An arginine on a helix of the target, a DUF86 domain-containing protein from Rufibacter, was the most distinctive residue of this site, standing beside a strip of hydrophobic side chains. A 63-residue minibinder lay across both. All structures and binding changes described here were computed, and none was measured.

The target sequence, which may be one domain of the full protein: MRNKQGDVQRLQHIADAISDIEAFTKGVTFDSFSSNRMMVLACVKCFEIIGEAAGHLSEETKAEYTSIDWRNVKAFRNLMVHEYFKVSDRLVWQIIESNLPDLKRVVAKAIAALNTNLD

The starting binder: MSARELKRVLNRLIGELFEMVARAANRGEPIDEEEVRRLIRRIERVADEKDDEAEREEARRRQ

Predicted starting complex, target first:
């Protein structure tokens, strides 16, 4: 039963990394983002954290929150960390715009549910 | 194409990229770098077009 307890910590790591990306990019245009390599690489590091934590989530938790394709979350981390590709600033930005809001919402919901059940 | 339609195309292309990467990892196969790079370039073009069209739509609403 400690699998769900470990999931709370993993989900918290995801939530914290999302919060960091949001803080880094608040009020930032794509042009500013793409001109700031340190910001781009910081966001890439946050996505590494997200994908690593998502890969360790229990099957029970992943089955409960199917609106997120957890396989894709891990796949994106794999793409970001492999030396076979240059990190595309545009791709990273588009993932932030397109995918991050839904992940944030689901992760927050999952944390709240797990904390309620553990209390 | 409207910005909304371009956004839907963009989301589909991103999903295809993730699927390609996930499939290679699951099979223990090297990623086809040329195919991934071509798909990334296509995503970049569609994303730029989406932003350009969104700006044109916004400008029309202000006129």
């Amino acid at each position: 039963m400690r699998n769900k307890q470990g999931d709370v910590q993993r989900l918290q790591h995801i939530a914290d990394a999302i919060s960091d990306i949001e803080a880094f990019t608040k009020g930032v245009t794509f042009d500013s983002f793409s001109s700031n390599r340190m910001m781009v690489l910081a966001c890439v590091k946050c996505f590494e954290i997200i994908g690593e934590a998502a890969g360790h989530l229990s099957e029970e938790t992943k089955a409960e929150y199917t609106s997120i394709d957890w396989r894709n979350v891990k796949a994106f981390r794999n793409l970001m960390v492999h030396e076979y590709f240059k990190v595309s600033d545009r791709l990273v930005w588009q993932i932030i715009e397109s995918n991050l809001p839904d992940l944030k919402r689901v992760v927050a919901k999952a944390i709240a549910a797990l904390n309620t059940n553990l209390d | 194409m409207s910005a909304r339609e371009l956004k839907r195309v963009l989301n589909r292309l991103i999903g295809e990229l993730f699927e390609m990467v996930a499939r290679a990892a699951n099979r223990g196969e090297p990623i086809d770098e040329e195919e991934v790079r071509r798909l990334i370039r296509r995503i970049e073009r569609v994303a730029d077009e989406k932003d350009d069209e969104a700006e044109r739509e916004e400008a029309r609403r202000r006129q």

That arginine, Arg90, began among Glu44, Ala47, Asp48 and Asp51 of the binder's second helix. The binder's first helix laid Ile14, Leu17, Phe18 and Val21 along a target surface that included Ala75, Phe76, Leu79, Leu91 and Ile95. Each round swapped one or two binder residues in the working design, the best one up to that point, and was judged against it.

The first round, I40M, gave a poorer predicted binder. Methionine in the second helix rested on the target's Leu91 as isoleucine had, but the binder's Ile14 lost contact with target Gln94. The longer, more flexible side chain may have seated the helices less snugly.

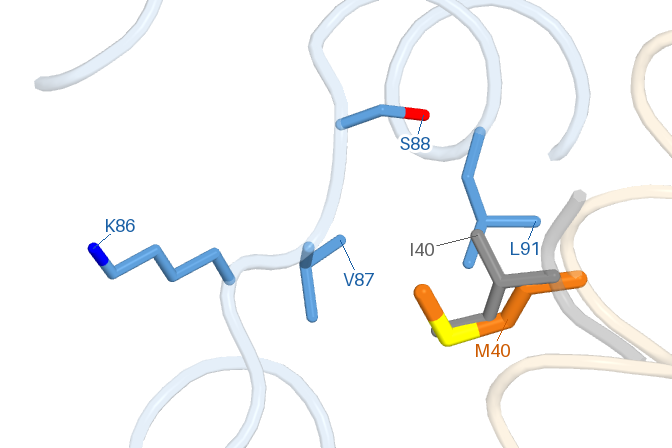
I40M near target Ser88 and Leu91, with the old side chain in gray, the new one in orange and target residues in blue. Dashes in these pictures mark polar contacts in a single prediction; only those that persist from model to model count as bonds in the text.

N11K was predicted to strengthen binding. Asparagine in the first helix had hydrogen-bonded to the target's Ser98. Lysine lay against that serine and also reached target Asp102, forming a salt bridge that probably accounted for the gain. The swap entered the working design.

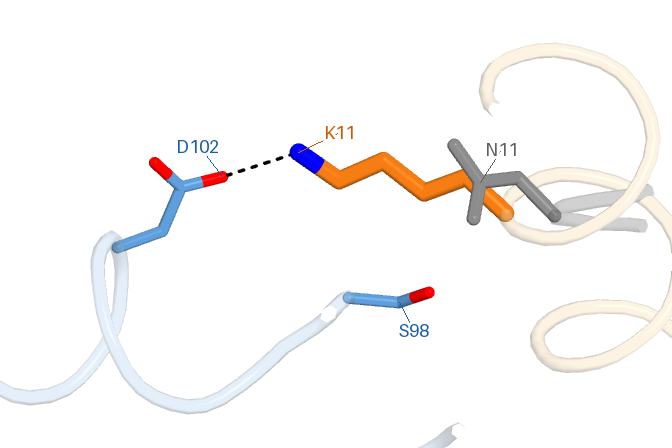
N11K with target Ser98 and Asp102.

With K11Y, predicted binding was weaker. Tyrosine still leaned on the target's Ser98 but had no charge to offer Asp102, which suggested that covering the serine was worth less without the ion pair. Lys11 stayed.

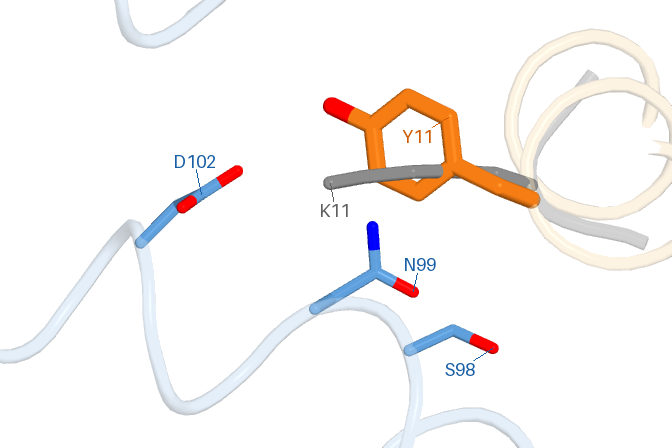
K11Y beside target Ser98, Asn99 and Asp102.

L17W was predicted to diminish binding sharply. Leucine in the first helix had fitted against the target's Leu79 and Leu91, and tryptophan added Phe76 and Val87. However, the binder's Ile14 came off target Ile95, and its Val21 came off Ala75. The large ring seemed to gain its own contacts by prying its neighbours away.

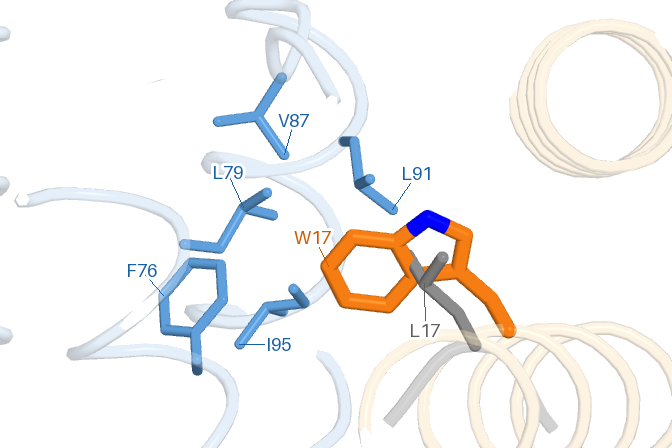
L17W among target Phe76, Leu79, Val87 and Leu91.

K50Y made a much poorer predicted binder. Lysine in the second helix had formed a salt bridge with the target's Glu97, whereas tyrosine found no lasting partner. Losing that pairing was the likely cost.

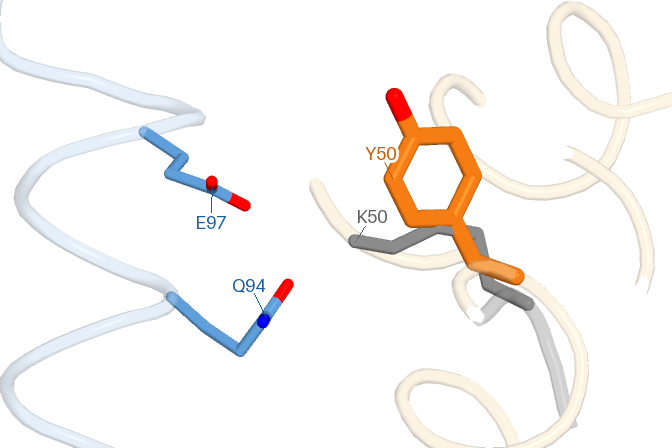
K50Y near target Gln94 and Glu97.

Predicted binding was far weaker with K11G + E19P. Glycine gave up the lysine's hold on target Ser98 and Asp102, while proline only grazed target Asn72, as glutamate had. The binder's Ile14 also left Ile95. Glycine and proline both tend to destabilize a helix, and both fell in the first one, so either could have contributed.

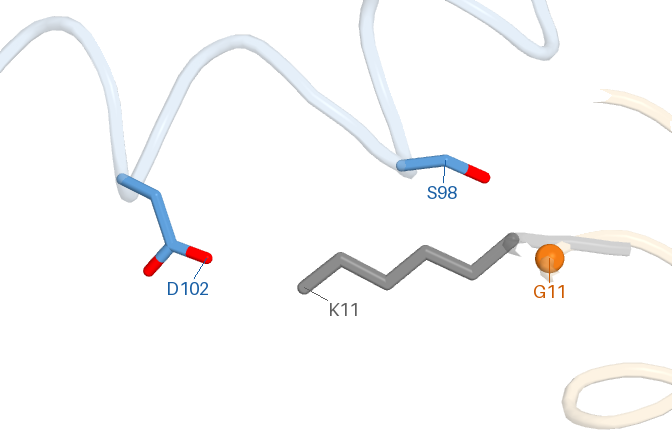
K11G with target Ser98 and Asp102.

F18Y + E44V was predicted to weaken binding greatly. The binder's Phe18 had nestled against target Asn72, Phe76 and Ile95, and its Glu44 had hydrogen-bonded to Ser88 while lying along Arg90. The variant could not be placed reliably on the target. A hydroxyl added in a largely hydrophobic spot and a carboxylate removed beside an arginine were both plausible causes.

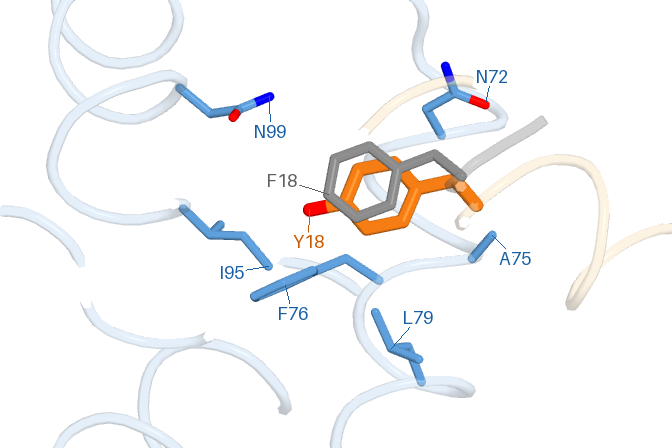
F18Y amid target Asn72, Phe76, Leu79 and Ile95.

R23D yielded a better predicted binder. Arginine in the first helix had made no consistent contact, but aspartate formed a salt bridge with the target's Arg71, and the binder's Phe18 picked up target Ala75. Reversing the charge presumably suited this positive edge of the site. Asp23 was carried forward alongside Lys11.

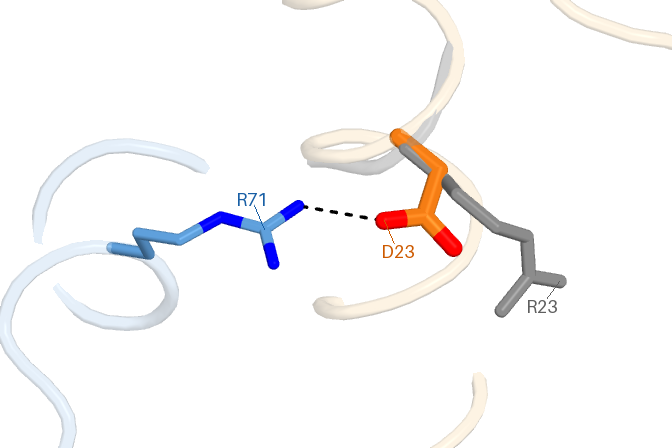
R23D and target Arg71.

E19N + R37E left predicted binding essentially unchanged. Asparagine removed a negative charge near the target's Asp69 and hydrogen-bonded to Asn72. Glutamate lay against target Lys86, where arginine had held nothing, and the binder's Ile40 touched Lys86 too. These favorable-looking contacts did not explain the flat result, and neither swap was kept.

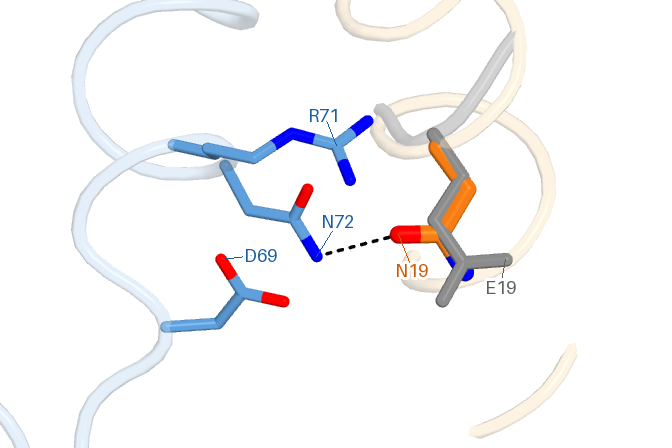
E19N near target Asp69, Arg71 and Asn72.

K50R was predicted to diminish binding. Arginine preserved the positive charge, yet the salt bridge to the target's Glu97 disappeared, as it had with tyrosine. Charge alone was apparently insufficient, and lysine's shape may have been needed to make the pair.

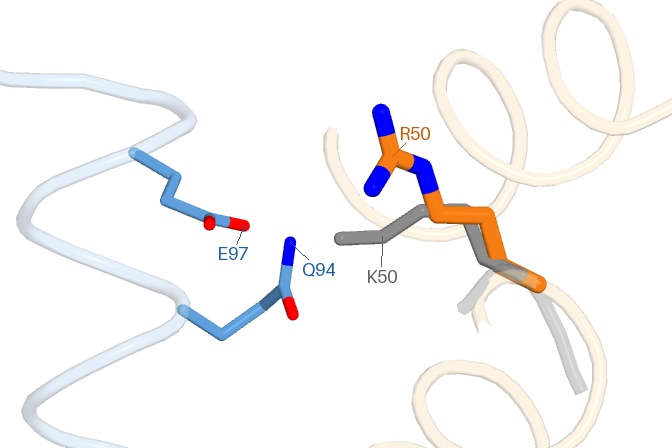
K50R with target Gln94 and Glu97.

E44R produced a far poorer predicted binder. The new arginine still lay along the target's Arg90 but lost the hydrogen bond to Ser88. In the other helix, the binder's Leu10, Ile14 and Leu17 lost target Gln94, Ile95 and Leu79, respectively. Putting a positive charge where an acid had flanked Arg90 may have shifted the whole binder.

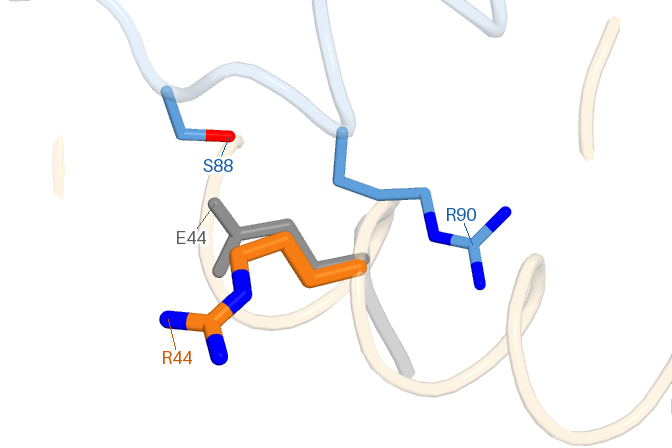
E44R next to target Ser88 and Arg90.

Under V36D, predicted binding was much weaker. Valine in the second helix had touched the target's Phe85 in the starting design but had no stable contact by this round, and aspartate had none either. The binder's Phe18 lost target Ala75, which hardly explained so large a drop. A charge at this hydrophobic position may have disturbed the binder's own packing.

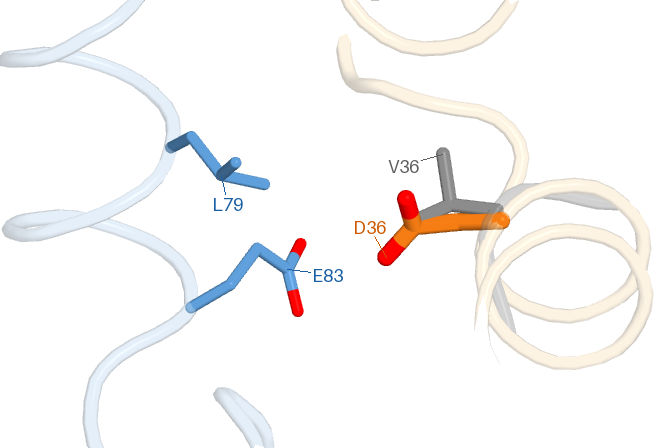
V36D with target Leu79 and Glu83.

F18Q was predicted to weaken binding severely. Glutamine retained the target's Asn72 and Phe76 but let go of Ala75 and Ile95. A slim polar side chain probably could not fill the hydrophobic space that the ring had occupied.

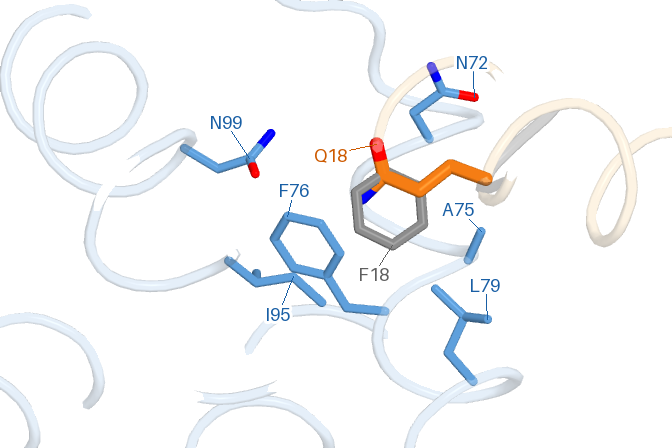
F18Q among target Asn72, Ala75, Phe76 and Ile95.

E44I + D51Y was a much poorer predicted binder. Glu44 had engaged the target's Ser88 and Arg90, and Asp51 had formed a salt bridge with Arg90. With both replaced, no dependable binding pose emerged. Stripping acids from around the arginine was a reasonable explanation, though the loss could not be divided between the swaps.

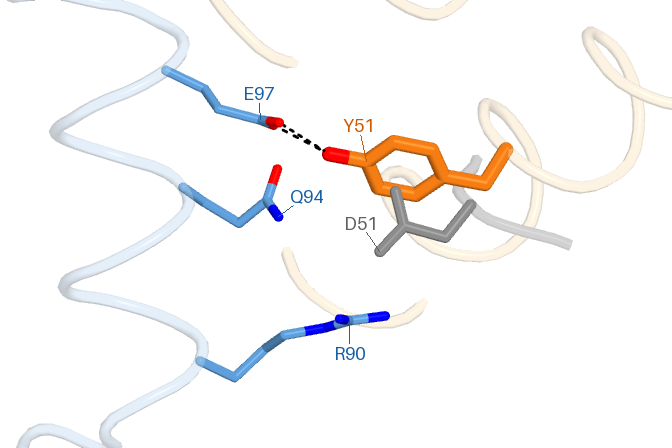
D51Y near target Arg90, Gln94 and Glu97.

I14L + E33R was predicted to boost binding. Leucine in the first helix kept the target's Gln94 but dropped Ile95. Glutamate in the second had only brushed target His82, and arginine settled on nothing. The binder's Phe18 also lost Ala75. The contacts thus offered no explanation, and neither swap could be credited alone. Both joined the working design.

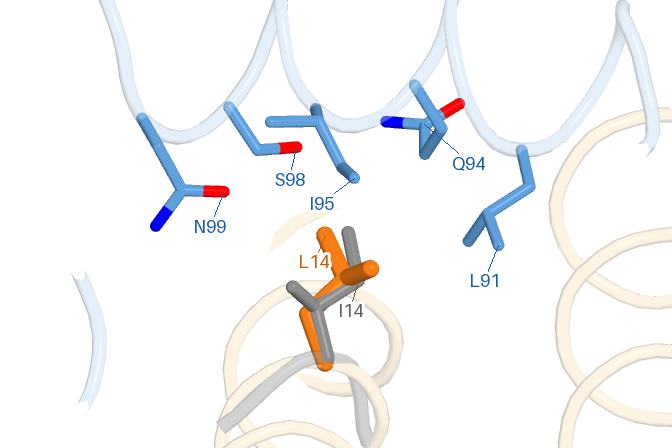
I14L beside target Leu91, Gln94 and Ile95.

N26D made no appreciable difference to predicted binding. Asparagine in the first helix had lacked a regular partner, and aspartate formed a salt bridge with the target's Arg71. Since the binder's Asp23 already paired with that arginine, another acid may have had little to add. Asn26 remained.

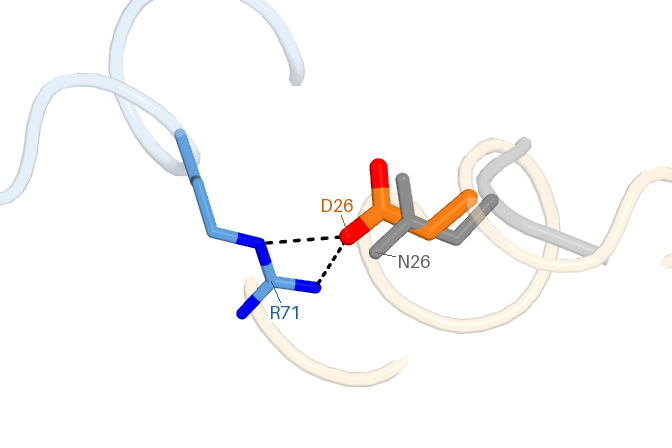
N26D and target Arg71.

With A47K, predicted binding was drastically weaker. Alanine in the second helix had sat against the target's Arg90 and Gln94, and the lysine variant had no trustworthy placement. A long, positive side chain probably crowded this close approach, repelled the arginine, or both.

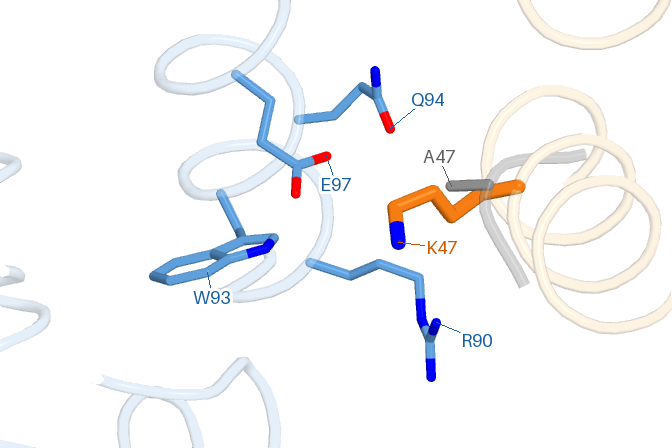
A47K among target Arg90, Trp93, Gln94 and Glu97.

E44Q was predicted to diminish binding greatly. Glutamine kept both the hydrogen bond to target Ser88 and the contact with Arg90, yet the binder's Leu17, Val21 and Ile43 lost target Leu79, Asn78 and Leu91, respectively. Because glutamine is nearly glutamate's shape, this pointed to the negative charge as the important feature. That reading also fitted the arginine, valine and isoleucine variants, all of which lacked it.

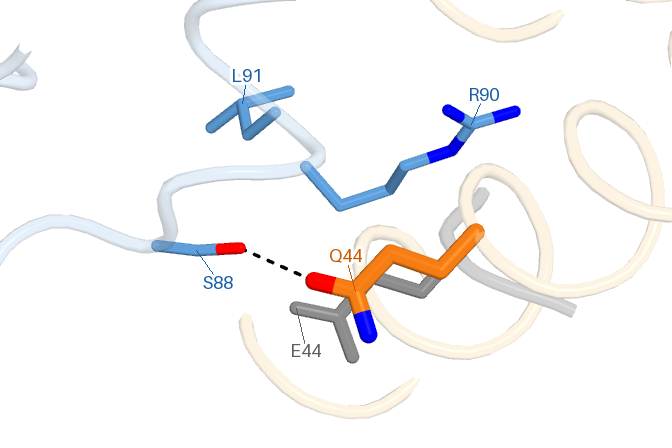
E44Q with target Ser88, Arg90 and Leu91.

The best design overall was N11K + I14L + R23D + E33R, a far better predicted binder than the start, with a confidently modelled interface.

Its sequence: MSARELKRVLKRLLGELFEMVADAANRGEPIDREEVRRLIRRIERVADEKDDEAEREEARRRQ

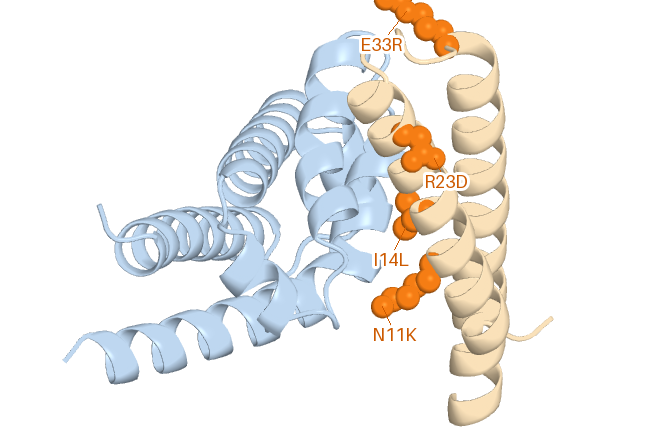
The final complex, with the target in pale blue, the binder in pale orange and side chains that differ from the start as orange spheres.

Around the target's Arg90, the predictions favored acids and a close fit. The binder's Glu44 lay along the arginine and hydrogen-bonded to Ser88, Asp48 and Asp51 supplied salt bridges, and small Ala47 sat between them. Of these acids, only Glu44 was tested alone, and even its amide counterpart was costly. On the target's hydrophobic strip, the predictions favored binder Phe18 against Phe76, Leu79 and Ile95, Leu17 against Leu79 and Leu91, and Ile40 against Leu91. Leu10, Leu14, Val21 and Ile43 completed that face.

At the edges, the predictions favored matched charges: binder Lys11 for target Asp102, Lys50 for Glu97, where arginine was no substitute, and Asp23 for Arg71, where a further acid added nothing evident. They disfavored extra bulk at binder position 17, a polar replacement for Phe18, an acid in place of Val36, positive charge beside the target's Arg90, and glycine and proline together in the first helix. Added contacts were no guarantee of stronger predicted binding, especially when the rest of the interface loosened to make room for them.